Mutations at the interface between a nanobody and YhbY

An exposed isoleucine on a helix marked this site on YhbY, a ribosome assembly RNA-binding protein from a Bacillota bacterium. It offered a hydrophobic surface beside a loop flanked by glutamates. Binding was never measured, and all structures and outcomes described here were computed.

Target sequence: MLSSKARSYLRMMGNELEPVVYIGREGVSEAIISQADGVLETRELVKVRLLPDKGLTARAIAEILAGATGADIVQVVGNNFLLFRASVKKPRIELPAD

Starting nanobody: QVQLVESGGGSVQAGGSLRLSCAASGKTSSVVLLGWFRQAPGKEREGVAALIKHRGTTYYADSVKGRFTVSLDNAKNTVYLQMNSLKPEDTALYYCAAARRLTGGNMLTQPYDYWGQGTQVTVSA

This is the structural model for those sequences.
Amino acid sequence: MLSSKARSYLRMMGNELEPVVYIGREGVSEAIISQADGVLETRELVKVRLLPDKGLTARAIAEILAGATGADIVQVVGNNFLLFRASVKKPRIELPAD
Amino acid sequence: QVQLVESGGGSVQAGGSLRLSCAASGKTSSVVLLGWFRQAPGKEREGVAALIKHRGTTYYADSVKGRFTVSLDNAKNTVYLQMNSLKPEDTALYYCAAARRLTGGNMLTQPYDYWGQGTQVTVSA
Repeated sequence: MLSSKARSYLRMMGNELEPVVYIGREGVSEAIISQADGVLETRELVKVRLLPDKGLTARAIAEILAGATGADIVQVVGNNFLLFRASVKKPRIELPAD
Repeated sequence: QVQLVESGGGSVQAGGSLRLSCAASGKTSSVVLLGWFRQAPGKEREGVAALIKHRGTTYYADSVKGRFTVSLDNAKNTVYLQMNSLKPEDTALYYCAAARRLTGGNMLTQPYDYWGQGTQVTVSA
């Protein structure tokens, strides 16, 4: 669970990021989970974009994908959300102390 | 093209335990979500437990939390439901189900693509 300070730090870093995972009307498939898992390991902080569709909200999809990948939700804004998961192999992002 | 076959149902006294198994075959690599559902006579089918295949994240109905555990053996493509501290109200036909997509916020109410035939669990007082 990210602290408020860590979450704020990550939000600031994420403002400059472009989405690298896109989710459409088909929802979260194995391919999407695998893609997200891979980019989380290499980048740690990842912006995801939900393409507009009936019945799918960015918050709901963020909770699903975070649960599926073991990531933390940093931010949900409009149809974009930020996920964070520290790399197992080579951590890069240093979070501020409480 | 996923086939699901449940087993392990039976009769048990209240307070007892049972372990259900669901063997999956076919195009199982496309499955992202595995779930257990139940239907008692005269009632609607309800979600009991679910597991996201990728990292094993689990979800439970409030009525079974702390008593039931869902797990997966990837090598055997078999999902289990360990049911402890069984109560008469757990009596139902239990179904295994699988989904190719996560489409909503509730893993126990979203649509599932493939269903087994069910296995009966009867809990006597």

Numbering runs sequentially along each chain, without an antibody scheme. The isoleucine, target Ile64, met binder Leu102 and Met107 of CDR3. Binder Val32 of CDR1 rested against target Ser29, Glu30 and Ile33, while CDR2 reached target Asp37 and the helix end at Gly67 to Thr69. Each variant was compared with its parent, the best design up to that point.

The first variant was Leu102Ile/Gly105Ser, in CDR3. Leu102 had packed against target Val28 and Ile64, with a backbone-to-backbone hydrogen bond to Val28, while Gly105 had grazed target Ala60 and Ile64. Predicted affinity increased greatly, and this variant became the parent. Ile102 kept the hydrogen bond and the Ile64 contact, and Ser105 lightly touched target Gly55, Leu56 and Ala60. In CDR2, His54 exchanged target Asp37 for Glu30 and Ala68, and Arg55 lost its salt bridge to Asp37. This comparison could not apportion the gain between the mutations.

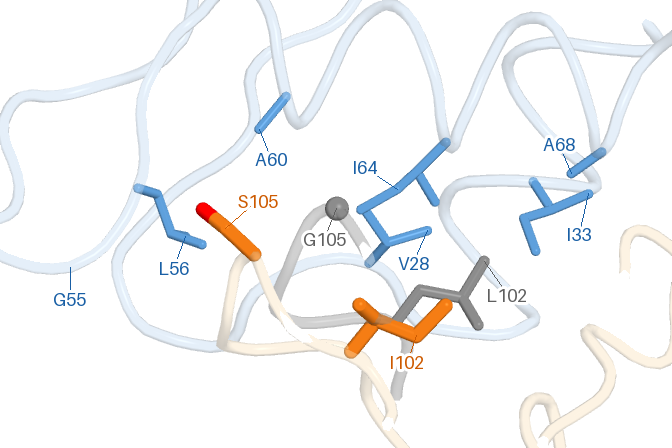
Leu102Ile/Gly105Ser near target Val28, Ala60 and Ile64, with old side chains gray, new ones orange and target residues blue. Only one of the repeated predictions is pictured each time, with dashes for its possible hydrogen bonds; the text follows the consensus of the predictions, so the two can differ.

Thr57Arg changed a CDR2 residue that had only brushed target Gly67. Predicted affinity was essentially unchanged, and the parent was kept. Arg57 made a hydrogen bond to the backbone of target Glu63, a gain perhaps offset by the cost of ordering a long, flexible side chain.

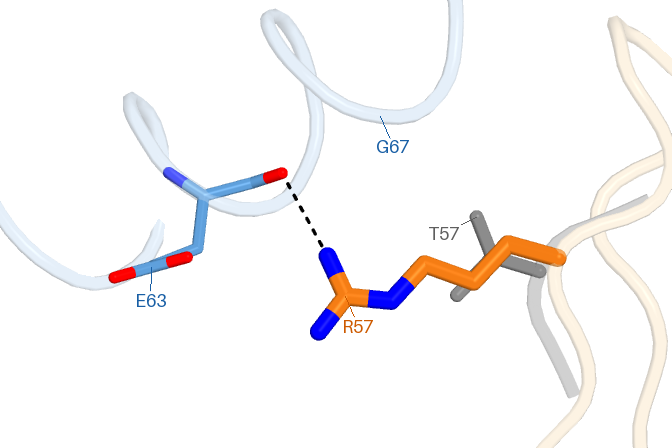
Thr57Arg with target Glu63 and Gly67.

In Arg101Tyr/Ile102Met, the replaced CDR3 arginine had lain against target Glu26, and the isoleucine against target Ile64. The variant was predicted to bind worse and was set aside. Tyr101 hydrogen-bonded to Glu26 and reached target Ser29, and Met102 added packing against target Val28, but binder His54 lost target Glu30 and Ala68. The richer local contacts did not explain the decline.

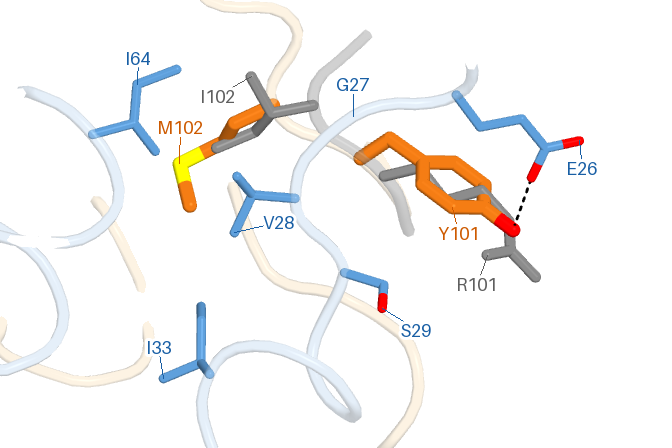
Arg101Tyr/Ile102Met with target Glu26, Val28, Ser29 and Ile64.

Ser29Gln/Arg55Pro/Thr57Phe/Arg100Gln spanned all three CDRs. Arg55 had covered target Ala68, Thr69 and Gly70 and hydrogen-bonded to the Thr69 backbone, whereas the other residues had made only glancing contacts. The predicted effect was strongly negative. Pro55 and Phe57 both settled on target Gly67, the glutamines stayed peripheral, and binder His54 lost target Glu30 and Ile33. Removing the arginine was a plausible cause, though not an isolated one.

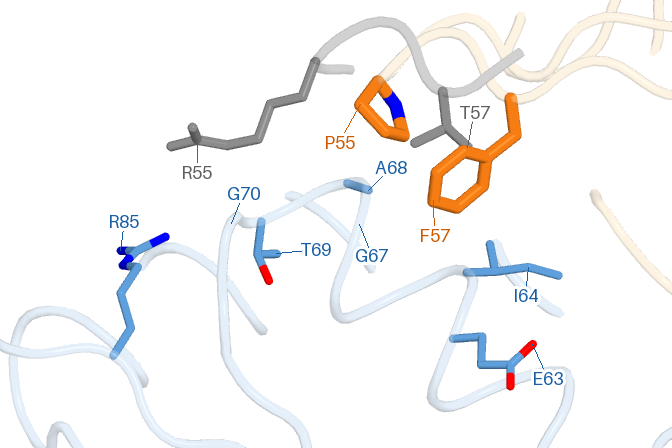
Arg55Pro and Thr57Phe with target Gly67, Ala68, Thr69 and Gly70.

Val32Gly/Ile52Arg/Thr57Asn/Ile102Ser replaced the valine against target Ser29, Glu30 and Ile33, the isoleucine against target Ile64, and two lightly engaged CDR2 residues. Predicted affinity decreased sharply. The binder could not be placed reliably, so no new contacts could be assigned. Stripping hydrophobic side chains from both CDR1 and CDR3 may have left too little to seat it.

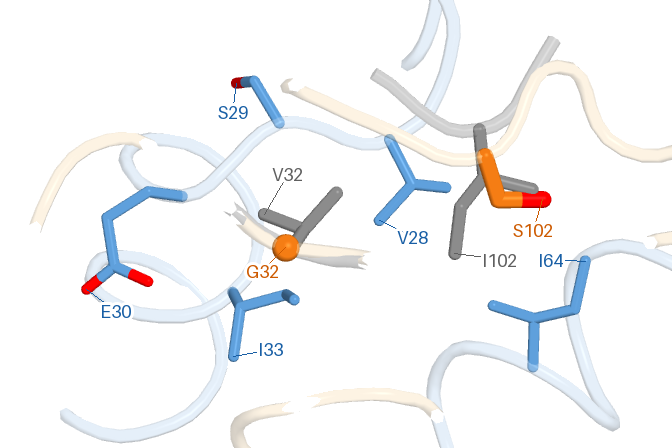
Val32Gly and Ile102Ser, overlaid on the parent's pose, with target Val28, Glu30, Ile33 and Ile64.

Arg55Leu altered only the CDR2 arginine, which had lain over target Ala68 to Gly70, close to the like charge of target Arg85. This mutation was expected to hurt severely. Leu55 packed against target Ile64 and Gly67 instead, the bond to target Thr69 disappeared, and binder Met107 lost Ile64. Arginine can donate hydrogen bonds to the free carbonyls at a helix end, as leucine and proline side chains cannot, and this probably outweighed any repulsion.

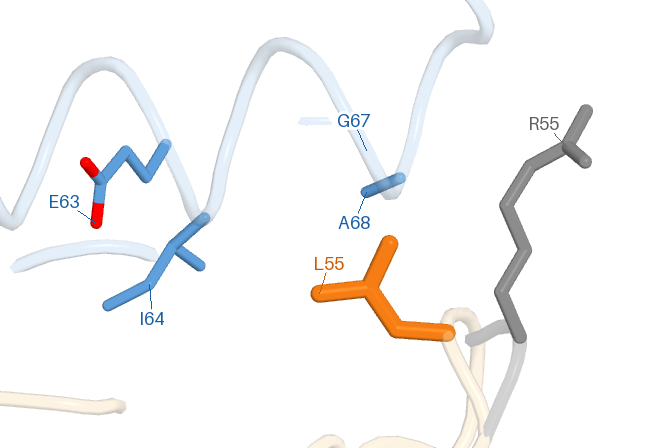
Arg55Leu, with the parent overlaid on the new pose, near target Ile64, Gly67 and Ala68.

Val32Leu lengthened the CDR1 side chain that sat against target Ser29, Glu30 and Ile33. The variant was predicted to bind much worse. Leu32 kept Ser29 and Ile33 but traded Glu30 for target Val28. Since both side chains are hydrophobic, size or shape seemed to matter, with the compact valine fitting better.

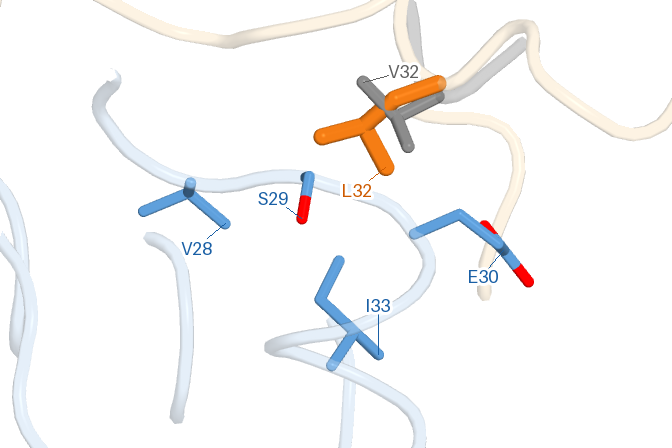
Val32Leu with target Val28, Ser29, Glu30 and Ile33.

Ser29Asn/Val32Tyr/Arg101Lys/Gly104Pro changed the same valine, the arginine against target Glu26, and residues skimming target Glu30 (Ser29) and target Leu56 and Ile64 (Gly104). A large decrease in predicted affinity followed, and no dependable binding arrangement emerged. Crowding by tyrosine would agree with the leucine result, although proline might also have distorted CDR3.

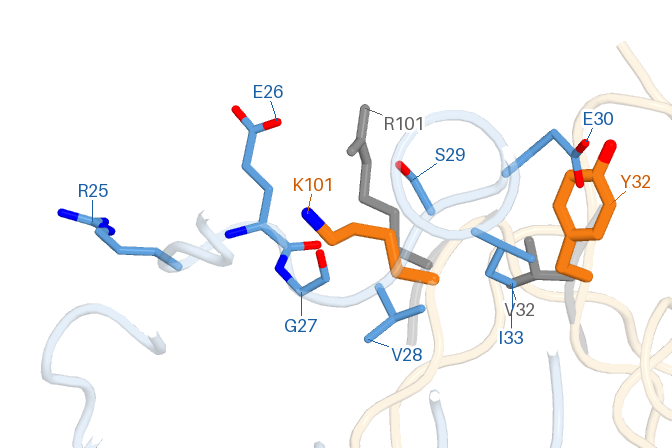
Val32Tyr and Arg101Lys, overlaid on the parent's pose, with target Glu26, Ser29, Glu30 and Ile33.

Ile52Val/Arg55Phe/Gly104Asn/Ser105Gly replaced the arginine bonded to target Thr69, along with residues in faint contact around target Leu56, Ala60, Ile64 and Ala68. The combination was expected to hurt greatly, and the binder's position became uncertain. Phenylalanine, like leucine, could not supply the arginine's hydrogen bond, but the other mutations may have contributed.

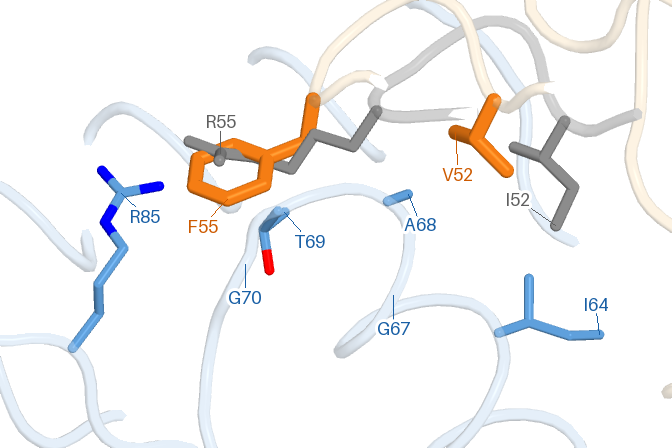
Ile52Val and Arg55Phe with target Ile64, Ala68, Thr69 and Arg85.

His54Tyr/Arg55Phe/Thr57Arg/Ile102Leu fell mainly in CDR2. His54 had hydrogen-bonded to target Glu30 and touched target Ile33 and Ala68, while Arg55 had held the helix end and Ile102 had met target Ile64. Binding was predicted to be far worse, with no trustworthy model of the complex. Loss of Arg55 was again a suspect, and little could be inferred about the accompanying mutations.

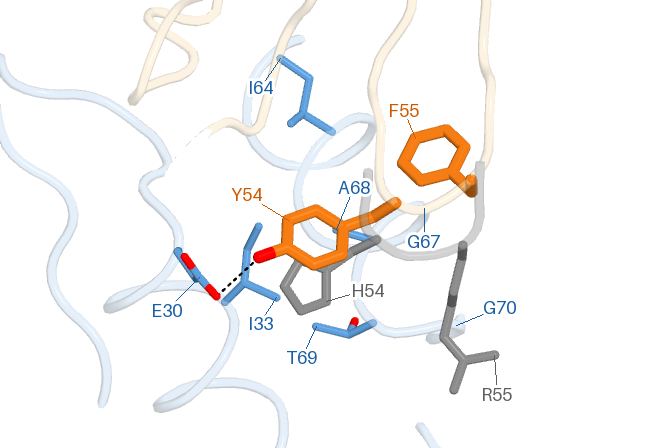
His54Tyr and Arg55Phe with target Glu30, Ile33, Ala68 and Thr69.

Ser105Thr added a methyl group to the CDR3 serine that skimmed target Gly55, Leu56 and Ala60. The predicted effect was large and negative. Thr105 packed against Ala60, and CDR2 returned to its starting contacts, including the salt bridge from binder Arg55 to target Asp37. A branched side chain may have been too bulky this close to the helix, though the contacts alone did not establish that.

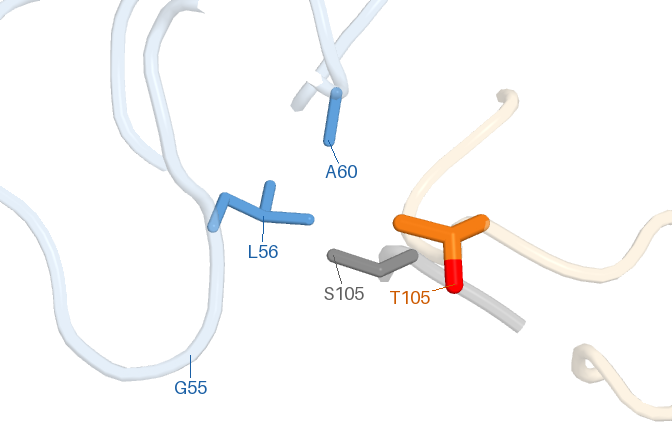
Ser105Thr with target Gly55, Leu56 and Ala60.

Arg101Lys/Thr103Arg modified CDR3 where Arg101 had rested on target Glu26 and Thr103 had brushed target Arg25 to Gly27 and Leu56. Predicted affinity decreased steeply, so Leu102Ile/Gly105Ser remained the parent. Both new side chains packed against Glu26 without forming a salt bridge, and binder His54 shifted from target Glu30 to Asp37. Extra bulk and positive charge near target Arg25 were possible causes.

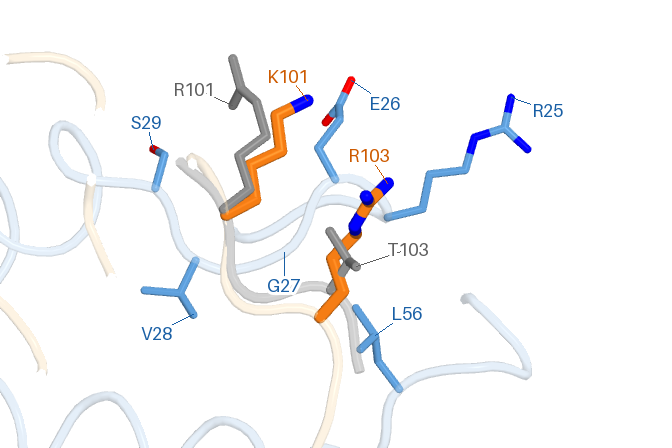
Arg101Lys/Thr103Arg with target Arg25, Glu26 and Leu56.

Ser30Asp/Ala99Ile/Arg100Lys/Gly104Leu involved the margins of the interface in CDR1 and CDR3. Ser30 and Ala99 had lacked stable target contacts, Arg100 had grazed target Val28 to Glu30, and Gly104 had grazed target Leu56 and Ile64. The variant was predicted to bind better and became the parent. The new residues touched the target lightly or, for Ile99, not consistently, so their own contacts did not explain the gain.

An indirect effect on loop shape was possible, since binder Thr103 now packed against target Leu56, and binder Ser105 against target Ala60 and Glu63, with a hydrogen bond to the latter. In CDR2, Ile52 met target Ala68, Thr57 bonded to the target Gly67 backbone, and His54 moved from target Glu30 to Asp37. The preceding variant had shown the same CDR2 changes, making them a poor guide to outcome.

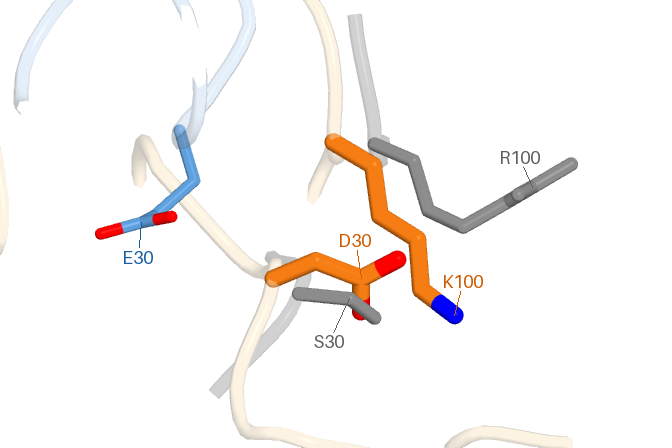
Ser30Asp and Arg100Lys with target Glu30.

Val32Thr/Thr57Glu/Thr103Val/Ser105Lys replaced residues engaged with target Ile33, Gly67, Leu56 and Glu63, respectively. These mutations were expected to hurt considerably and were not kept. Thr32 preserved the valine's contacts and Lys105 formed a salt bridge with Glu63, but Glu57 lost the bond to Gly67 and Val103 loosened from Leu56. The new charge pair apparently could not make up for the other changes.

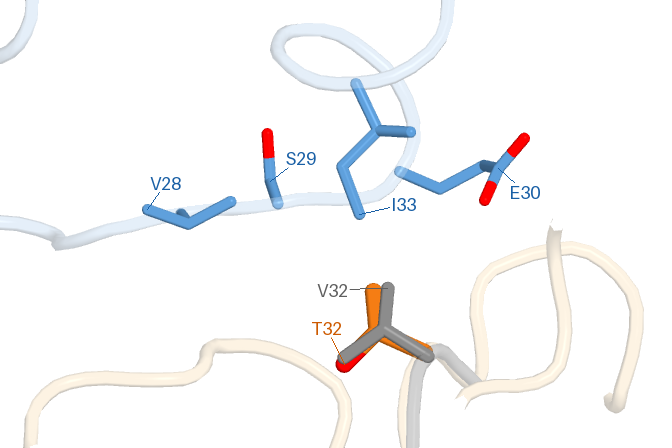
Val32Thr with target Val28, Ser29, Glu30 and Ile33.

Arg101Ala truncated the CDR3 side chain lying against target Glu26 and Ser29. The predicted effect was about neutral, and the parent stood. Ala101 retained only faint contact with that loop, suggesting that the arginine had contributed little despite its acidic neighbor.

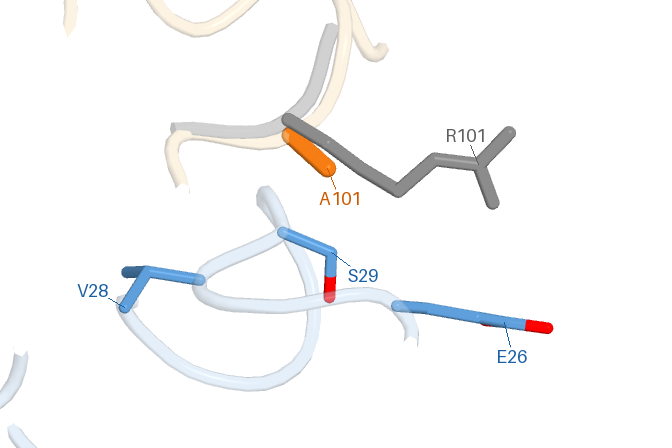
Arg101Ala with target Glu26, Val28 and Ser29.

Ile102Leu returned a CDR3 position to its starting residue, where isoleucine had touched target Ile64 and bonded to the target Val28 backbone. Predicted affinity increased, and the variant became the parent. Leu102 made the same contacts, so any advantage presumably lay in a subtler fit of its branching. By inference, the first variant's gain had come from Gly105Ser, although the surrounding loop had since changed.

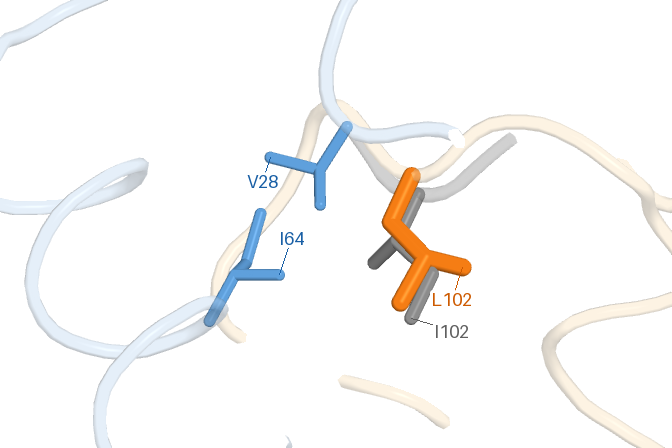
Ile102Leu with target Val28 and Ile64.

Asp30Arg/His54Tyr reversed a CDR1 charge that had just reached target Glu30 and enlarged the CDR2 ring lying against target Ile33 and Asp37. The predicted effect was negative, and the parent was retained. Arg30 remained marginal, while Tyr54 added packing against target Ser34 and a hydrogen bond to Asp37. These contacts did not account for the loss, and neither mutation had been tested alone.

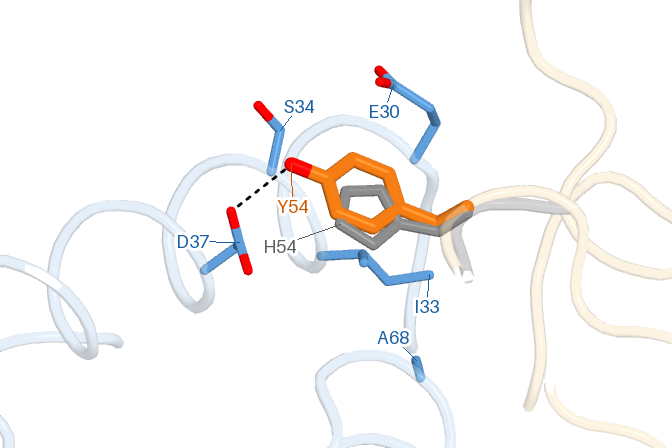
His54Tyr with target Ile33, Ser34 and Asp37.

The best design overall carried Ser30Asp/Ala99Ile/Arg100Lys/Gly104Leu/Gly105Ser. It was predicted to bind far better than the starting nanobody, and its interface was modelled with confidence.

Final nanobody: QVQLVESGGGSVQAGGSLRLSCAASGKTSDVVLLGWFRQAPGKEREGVAALIKHRGTTYYADSVKGRFTVSLDNAKNTVYLQMNSLKPEDTALYYCAAIKRLTLSNMLTQPYDYWGQGTQVTVSA

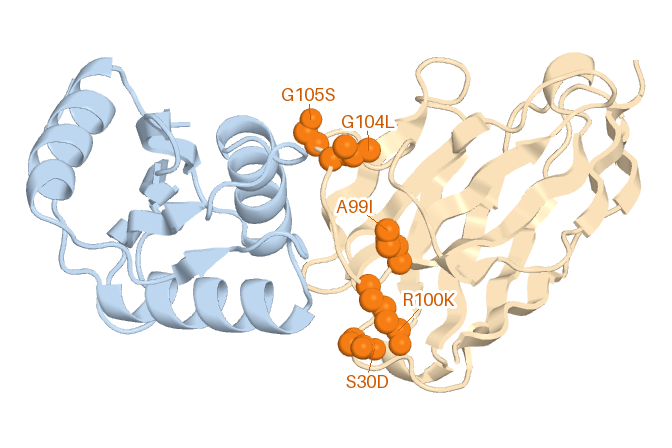
The whole final complex, with the target pale blue, the binder pale orange and side chains that differ from the start as orange spheres.

Taken together, the predictions favored a binder that combined closely fitted hydrophobic side chains with hydrogen bonds to the target backbone. The clearest preferences were a compact Val32 against target Ser29, Glu30 and Ile33, Arg55 bonded to target Thr69, and Leu102 pairing with the target Val28 backbone while joining binder Met107 on target Ile64. Binder position 105 favored a small, unbranched serine beside target Ala60 and Glu63. Binder Ile52, His54, Thr57 and Thr103 supplied supporting contacts, the mutations at 30, 99, 100 and 104 were supported only as a group, and the Arg101 side chain appeared dispensable. The predictions argued against enlarging binder positions 32 or 105, putting a nonpolar residue at 55, or accepting a mutation merely because it added a hydrogen bond or salt bridge to one of the target's acidic side chains.